Mutating a minibinder against a Flavobacteriaceae cytochrome c

The target is cytochrome c from Flavobacteriaceae.

Target sequence: MSCNSGKKKDQSNVNSEKITISDSPVQKKVSESFKRGEEVFSNFCVTCHLPSGKGIPGNFPPLAGSDWLTDKRTESLRAIKYGLSGPIVVNGENYNNVMAAQGLSDQEVADVMNYISNSWGNTSKKEVTVEDVKALSK

Starting binder: GKAREYLRKFAAFLRKLEEFADLAREFAELLGGISAEEYADLLERRASSRNPFSKAFRPLFEQHFRLYERLKKALA

Predicted structure:
């Protein structure tokens, strides 16, 4: 339960309560990817999709509760990596704006998708990996 | 550069818009409830990011063009 922000470089002498190692690597990986994805979202996505993920009606589609994200997961990844233009329908509403590619690395694309897919009540059955993103074609 | 300057000027415009109650209300209504000051904070974060500009901002600017023109008139 000890919460010490130790700046002391205890080289060979480590206090066990300062160790953050977890034996549940799957949960830790998803949590870390989610946290990195939140930062990506805040830097590159939030100005259009807003902190609530609700977007701006008529211009930028919602991510919160989006049927497009649920039903078109690969297309969502492709949109993040390469951009998206042309008409789409999200939750029954038409959108026809350009979402330009944001210059994200494959890791950042995976991370932000993991954040989006598990925010605002969204849930995802599968973690997105960097390999999933590398395999995308235009 | 030019993209950072644009976002910071847009944020400054929104902070000034808050001084005019009817413009501030109209902005919040158009964006589904987020205030101009809150949105200005988001724009400043984007301006400080690695990639401050996206072509997607063009539709956002066009959506609020009328409020921008009204604020410019009010400040003249």
């Amino acid at each position: 339960m000890s919460c010490n922000s130790g700046k002391k470089k205890d080289q060979s002498n480590v206090n066990s309560e300062k160790i953050t190692i977890s034996d549940s690597p799957v949960q830790k990986k998803v949590s870390e990817s989610f946290k990195r994805g939140e930062e990506v979202f805040s830097n590159f996505c939030v100005t259009c999709h807003l902190p609530s993920g609700k977007g701006i009606p008529g211009n930028f589609p919602p991510l919160a509760g989006s049927d497009w994200l649920t039903d078109k997961r690969t297309e969502s990844l492709r949109a993040i990596k390469y951009g998206l233009s042309g008409p789409i329908v999200v939750n029954g509403e038409n959108y026809n704006n350009v979402m330009a590619a944001q210059g994200l690395s494959d890791q950042e694309v995976a991370d932000v998708m993991n954040y989006i897919s598990n925010s605002w009540g969204n849930t995802s059955k599968k973690e997105v990996t960097v390999e999933d993103v590398k395999a995308l074609s235009k | 550069g030019k993209a950072r300057e644009y976002l910071r000027k847009f944020a400054a415009f929104l902070r000034k818009l808050e001084e005019f109650a009817d413009l501030a209300r109209e902005f919040a209504e158009l964006l589904g409830g987020i205030s101009a000051e809150e949105y200005a904070d988001l724009l400043e974060r984007r301006a400080s990011s690695r990639n401050p500009f996206s072509k997607a901002f063009r539709p956002l600017f066009e959506q609020h063009f009328r409020l921008y023109e009204r604020l410019k008139k009010a400040l003249a």

All structures and binding outcomes here are computed predictions, and none comes from an experiment.

1. I34L+L43G+Q63W goes into the starting binder, our first template (the best design so far). Binder Ile34 rests against target Leu50 and Pro51, Leu43 against target Thr47, and Gln63 hydrogen-bonds to target Asn59. The mutant is predicted to lose much of its affinity. No reliable binding mode emerges. Glycine may weaken helix 3, but any of the mutations could be responsible.

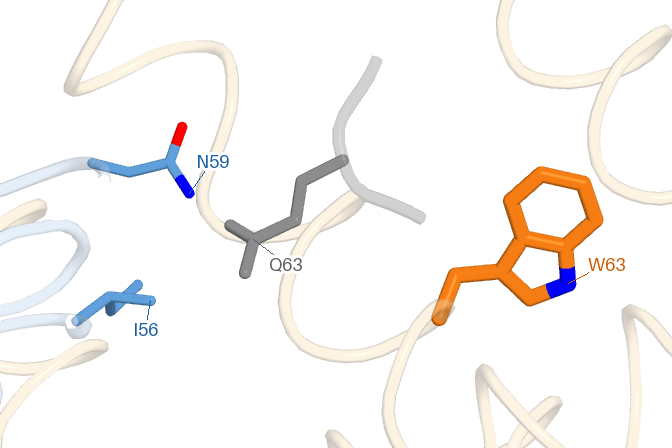
Q63W overlaid on the template's pose near target Ile56 and Asn59, with the old side chain gray, the new one orange and target residues blue. Dashes in these pictures mark polar contacts in a single prediction; the text follows the consensus of the predictions, so the two can differ.

2. L30T+Y39H+N51V. Binder Leu30 grazes target Ile56. Tyr39 lies against target Thr47 and Leu50 and hydrogen-bonds to the Thr47 backbone, while Asn51 touches target Phe44 and bonds to the Gln102 backbone. Predicted binding drops sharply, with no dependable pose. Histidine may fall short of tyrosine's reach, and valine's side chain cannot hydrogen-bond.

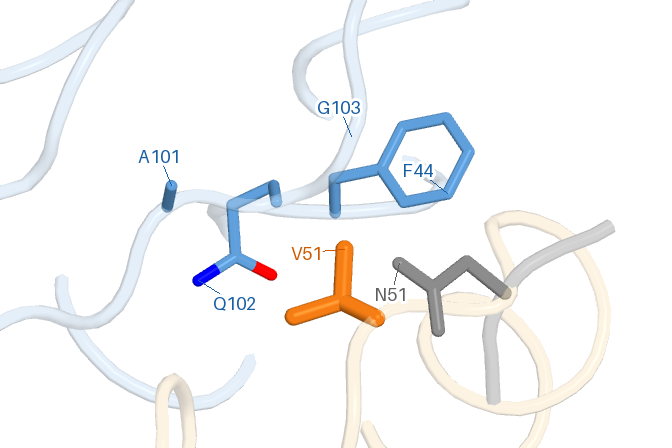
N51V on the template's pose, near target Phe44 and Gln102.

3. R50Y+S54R+F57M. Binder Arg50 lies against target Phe44, bonds to the Gly103 backbone and forms a salt bridge with Glu108. Ser54 skims target Ala100 and Gln102, and Phe57 touches target Thr47. This mutant should bind far less avidly than the template. Its placement is uncertain, and losing the salt bridge is one plausible cause.

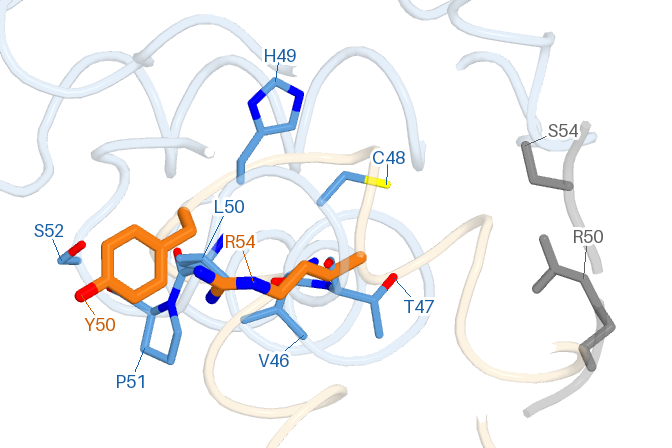
R50Y and S54R on the template's pose, with target Val46 through Ser52.

4. L43F changes only the helix 3 leucine that meets target Thr47. The mutant is expected to lose a great deal of affinity. It has no convincing pose, which suggests that a rigid aromatic ring fits poorly in leucine's space.

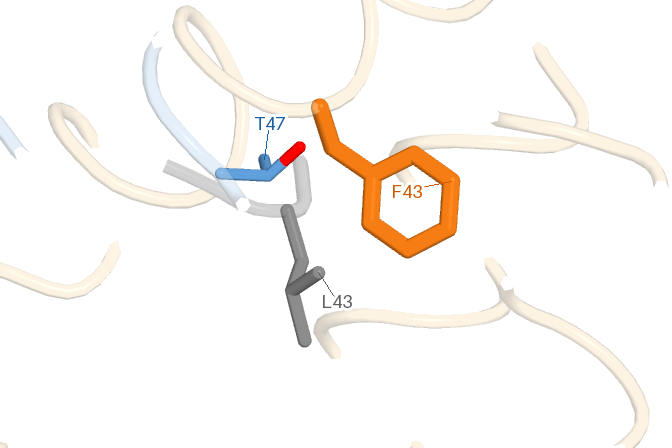
L43F on the template's pose, beside target Thr47.

5. R45Y+N51T+S54D. Binder Arg45 pairs with target Glu39, touches Ser42 and hydrogen-bonds to Asn43. Asn51 meets target Phe44 and the Gln102 backbone, and Ser54 brushes target Ala100 and Gln102. Computed binding falls steeply, and the complex is poorly defined. Removing a positive charge and adding a negative one may be unsuitable for a site with exposed glutamates.

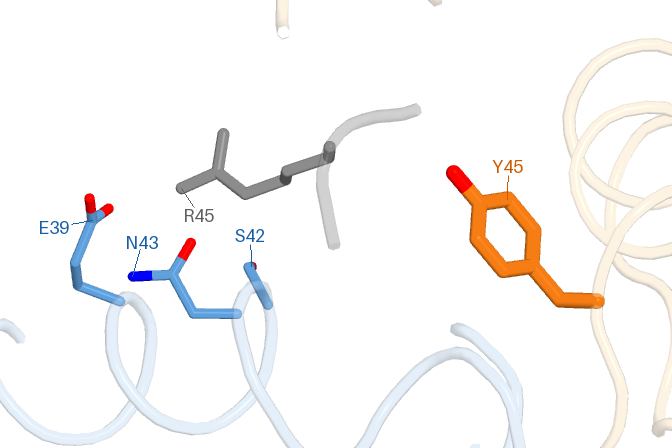
R45Y on the template's pose, with target Glu39, Ser42 and Asn43.

6. L31M+Y39E+S49L. Binder Leu31 contacts target Ile56, Tyr39 covers target Thr47 and Leu50, and Ser49 just reaches target Asn43 and Phe44. The mutant should bind much less avidly. No credible pose remains. Glutamate looks a poor substitute for a ring lying against leucine, though its effect is not isolated.

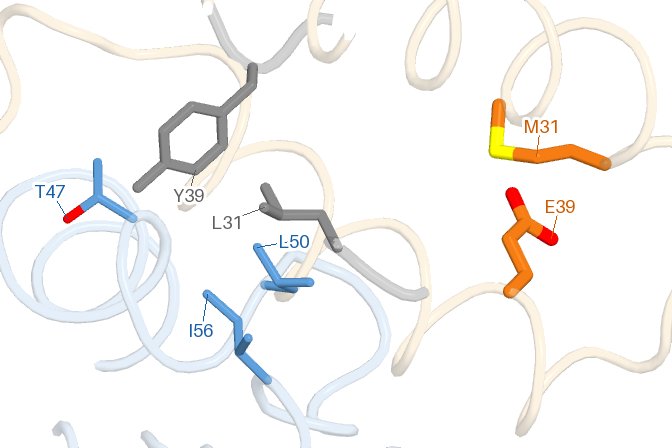
Y39E and L31M on the template's pose, with target Thr47, Leu50 and Ile56.

7. F13L+S49T+L60V. Binder Phe13, in helix 1, has no persistent target contact. Ser49 grazes target Asn43 and Phe44, and Leu60 sits against target Ile56 and Phe60. The mutant is predicted to gain affinity and becomes the template. Thr49 now nestles against target Asn43 and Phe44, perhaps thanks to its extra methyl group. Val60 keeps only target Phe60, and Leu13 stays off the interface. Binder Pro59 loses target Asn97, and Gln63 its bond to target Asn59, so the contacts only partly explain the gain.

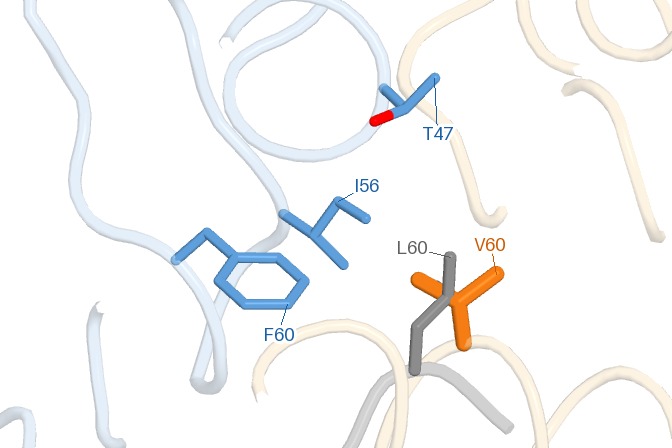
L60V with target Thr47, Ile56 and Phe60.

8. L31M comes alone this time, at a helix 2 leucine now touching target Leu50 and Ile56. Predicted binding rises, and the mutation is carried forward. Met31 keeps only target Ile56, but binder Asn51 regains target Phe44, and Gln63 its bond to target Asn59. Flexible methionine may let the binder settle more comfortably. The result also points toward Y39E or S49L as the trouble in mutant 6.

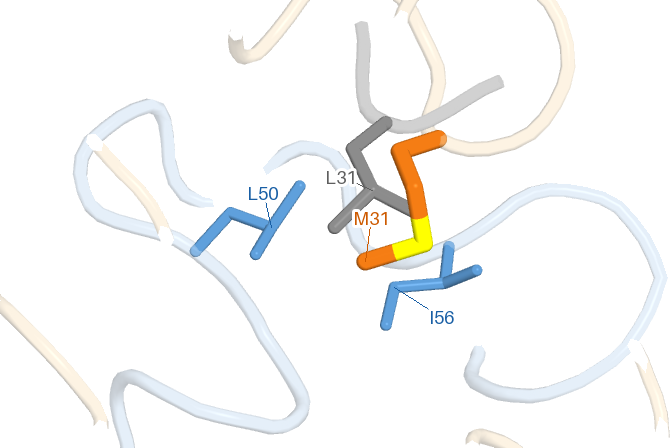
L31M with target Leu50 and Ile56.

9. M31F+R45E+A56F. Binder Met31 touches target Ile56, Arg45 engages target Glu39, Ser42 and Asn43, and Ala56 grazes target Phe60. This combination should bind far less avidly than the template. It finds no trustworthy pose. Glu45 would likely repel target Glu39, and either new ring could add crowding.

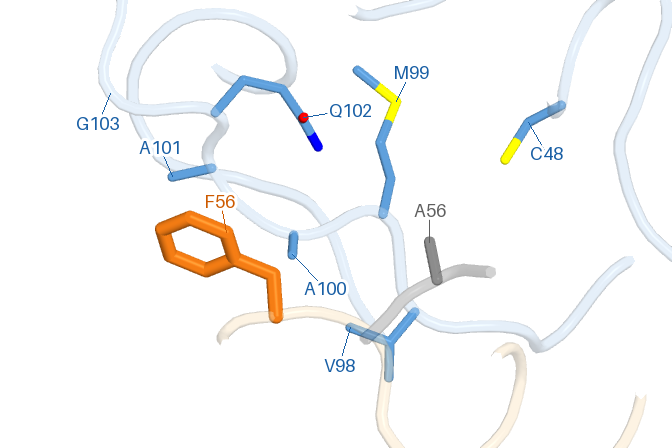
A56F on the template's pose, with target Cys48 and Val98 through Gly103.

10. R50G+A56F+Q63L. Binder Arg50 links target Phe44, Gly103 and Glu108, Ala56 lightly meets target Phe60, and Gln63 bonds to target Asn59. A large loss of affinity is predicted, with no clear docking arrangement. Glycine and leucine cannot supply the polar side-chain contacts they replace, although A56F, shared with mutant 9, is also a suspect.

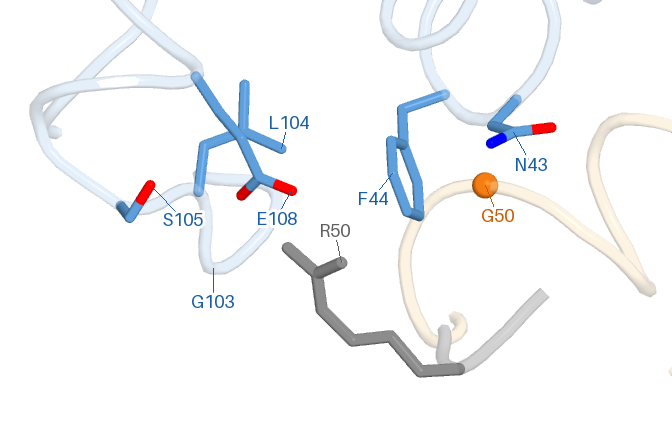
R50G on the template's pose, near target Phe44, Gly103 and Glu108.

11. G32P+I34A+Q63E. In the loop after helix 2, binder Gly32 skims target Pro57 and Ile34 touches target Leu50. Gln63 bonds to target Asn59. Modelled binding drops heavily, and the pose is unresolved. Proline may distort the loop, while alanine offers less hydrophobic surface and glutamate cannot donate a side-chain hydrogen bond.

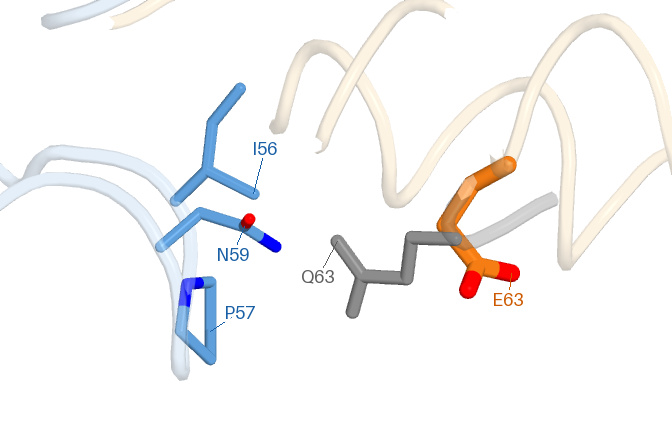
Q63E on the template's pose, with target Ile56, Pro57 and Asn59.

12. L30V+R46Y+Q63M. Binder Leu30 brushes target Pro57, and Gln63 bonds to target Asn59. Arg46 lies on target Phe44 and hydrogen-bonds to its backbone and to Gln102. The mutant should bind much less avidly. No pose is well supported, possibly because tyrosine cannot reproduce arginine's spread of hydrogen bonds.

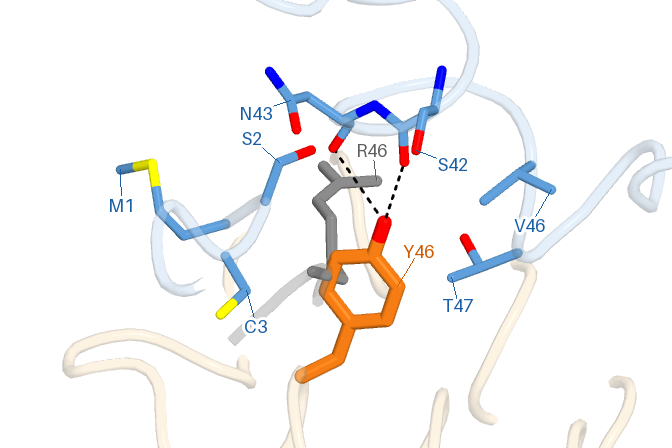
R46Y with target Ser42, Asn43, Val46 and Thr47.

13. F53N+F57L+H64T. Binder Phe53, in the loop before helix 4, and His64, within that helix, have no lasting target contact. Phe57 rests on target Thr47. The mutant is predicted to gain substantial affinity and becomes the template. Asn53 grazes target Ala100 and Gln102, Leu57 keeps target Thr47, and Thr64 stays clear. Binder Arg46 now touches and hydrogen-bonds to target Thr47, and Pro59 meets target Phe60, while Arg46 and Asn51 stop packing against target Phe44. Smaller side chains may allow better seating, but no single mutation can be credited.

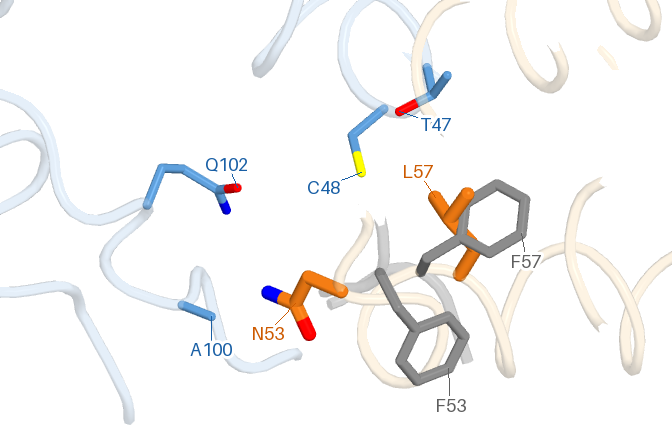
F57L and F53N with target Thr47, Cys48, Ala100 and Gln102.

14. L43A shortens a binder leucine that now only skims target Thr47. Predicted binding plummets, leaving no reliable pose. So light a contact hardly explains this. Since phenylalanine also fares badly here, as does the glycine-containing mutant, leucine's size and shape may support the binder's own packing.

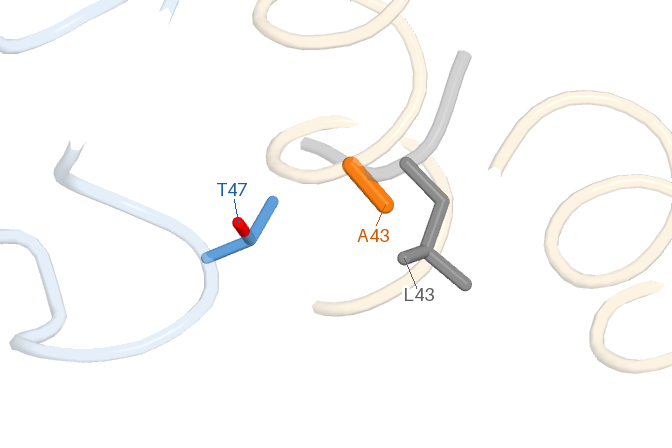
L43A on the template's pose, beside target Thr47.

15. L30F+R50K+P59L. Binder Leu30 grazes target Ile56 and Pro57, Arg50 holds target Phe44, Gly103 and Glu108, and Pro59 touches target Asn59, Phe60 and Asn97. This mutant should bind less avidly than the template. The binder shifts, with Phe30 off the target and Leu59 against target Ala100. Lys50 merely brushes target Phe44 and makes no salt bridge. Binder Pro52 picks up target Phe44 and Gly103, and Asn53 bonds to the target's Ala101 backbone, but Arg46 and Asn51 lose hydrogen bonds. Positive charge alone may be insufficient at binder position 50.

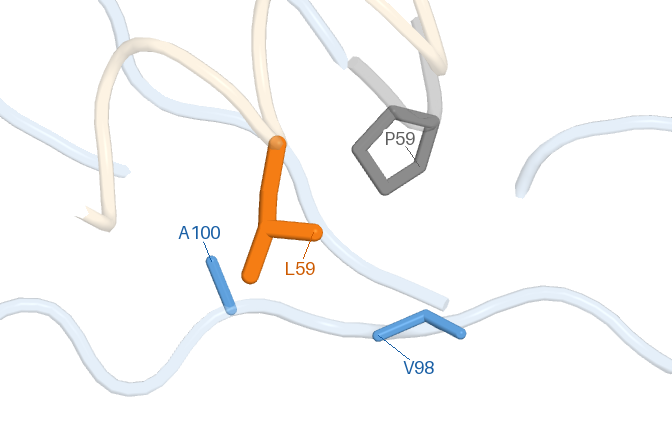
P59L near target Val98 and Ala100, with the old binder laid onto the new pose.

16. R46N+R50V+N51S. Binder Arg46 bonds to target Phe44, Thr47 and Gln102, Arg50 engages target Phe44, Gly103 and Glu108, and Asn51 bonds to the target's Gln102 backbone. The mutant is expected to lose affinity by a wide margin. In a shifted pose, Asn46 bonds to the target's Ser42 backbone, both Asn46 and Val50 touch target Thr47, and Ser51 disengages. Despite new contacts elsewhere, binder Arg45 loses target Glu39, Ser42 and Asn43. The shorter side chains probably cannot span the original polar network.

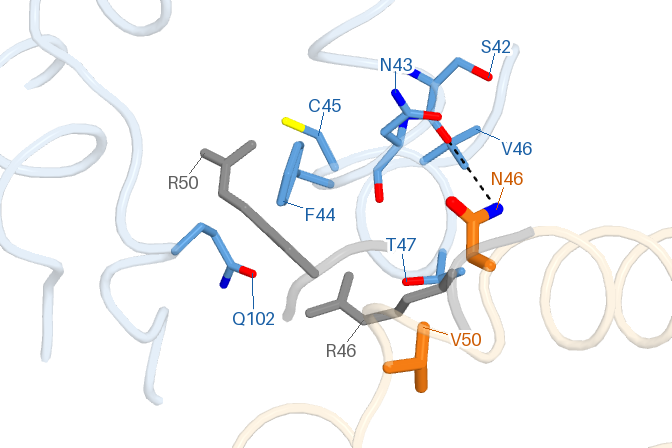
R46N and R50V with target Ser42 through Thr47 and Gln102.

17. N53W replaces the binder loop asparagine that grazes target Ala100 and Gln102. Computed binding drops sharply. Trp53 finds no stable target contact. Binder Arg46 loses its bond to target Thr47, Leu57 leaves that same residue, and Pro59 leaves target Asn97. A bulky ring here may disturb the loop and neighboring helices, consistent with the predicted gain when Phe53 is replaced in mutant 13.

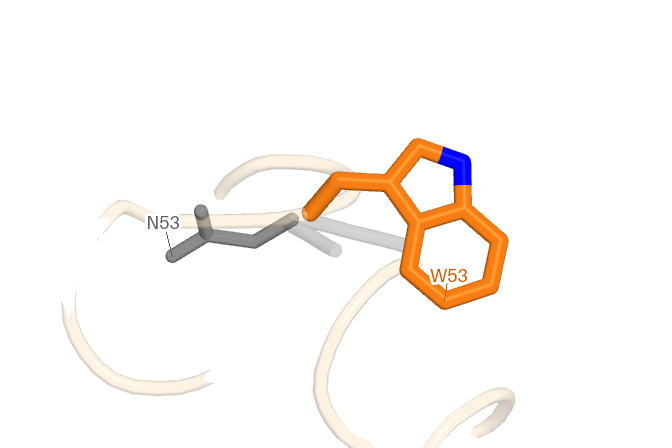
N53W, with the old binder laid onto the new pose and no target residue near enough to draw.

18. Y6E+E18S+Q63K. Binder Tyr6 and Glu18, in helix 1, have no sustained target contact. Gln63 hydrogen-bonds to target Asn59 and the Pro57 backbone. The mutant should bind more avidly and is kept. Lys63 preserves those bonds and adds packing against target Ile56, plausibly through its long hydrocarbon stem. Binder Arg46 trades target Thr47 for packing on Phe44, and Val60 leaves target Phe60. Glu6 and Ser18 stay off the interface but could contribute indirectly.

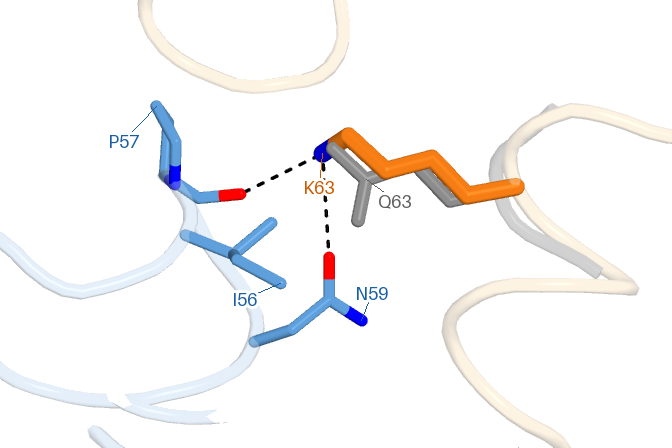
Q63K with target Ile56, Pro57 and Asn59.

Mutant 18 is the best design overall, with a confidently modelled interface and much stronger predicted binding than the starting binder. It carries Y6E+F13L+E18S+L31M+S49T+F53N+F57L+L60V+Q63K+H64T.

Final binder: GKAREELRKFAALLRKLSEFADLAREFAELMGGISAEEYADLLERRASTRNPNSKALRPVFEKTFRLYERLKKALA

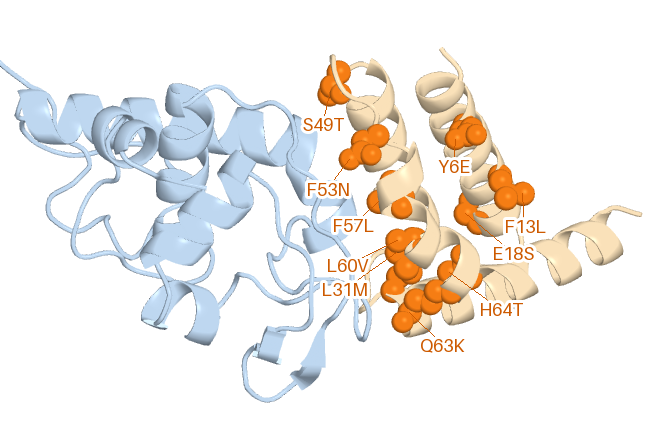
The final complex, with the target pale blue, the binder pale orange and side chains that differ from the start as orange spheres.

The predictions favor long, positively charged hydrogen-bond donors along one side of this site. Binder Arg45 pairs with target Glu39, Arg46 meets target Phe44 and Gln102, and Arg50 reaches target Gly103 and Glu108. Beside them, binder Thr49 fits against target Asn43 and Phe44, and Asn51 bonds to the Gln102 backbone.

Elsewhere the predictions favor mostly hydrophobic contacts: binder Met31 on target Ile56, Ile34 on Leu50, Leu42 on Val46 and Pro51, Leu57 on Thr47, and Pro59 on Phe60. Binder Tyr39 combines a ring against target Leu50 with a bond to the Thr47 backbone. Binder position 63 seems to suit a long donor such as lysine, reaching target Ile56, Pro57 and Asn59.

The clearest things to avoid, each tested alone, are phenylalanine or alanine in place of binder Leu43 and tryptophan at binder position 53. Replacing the interface arginines, Tyr39 or Asn51 is also disfavored, though that evidence comes only from combined mutations.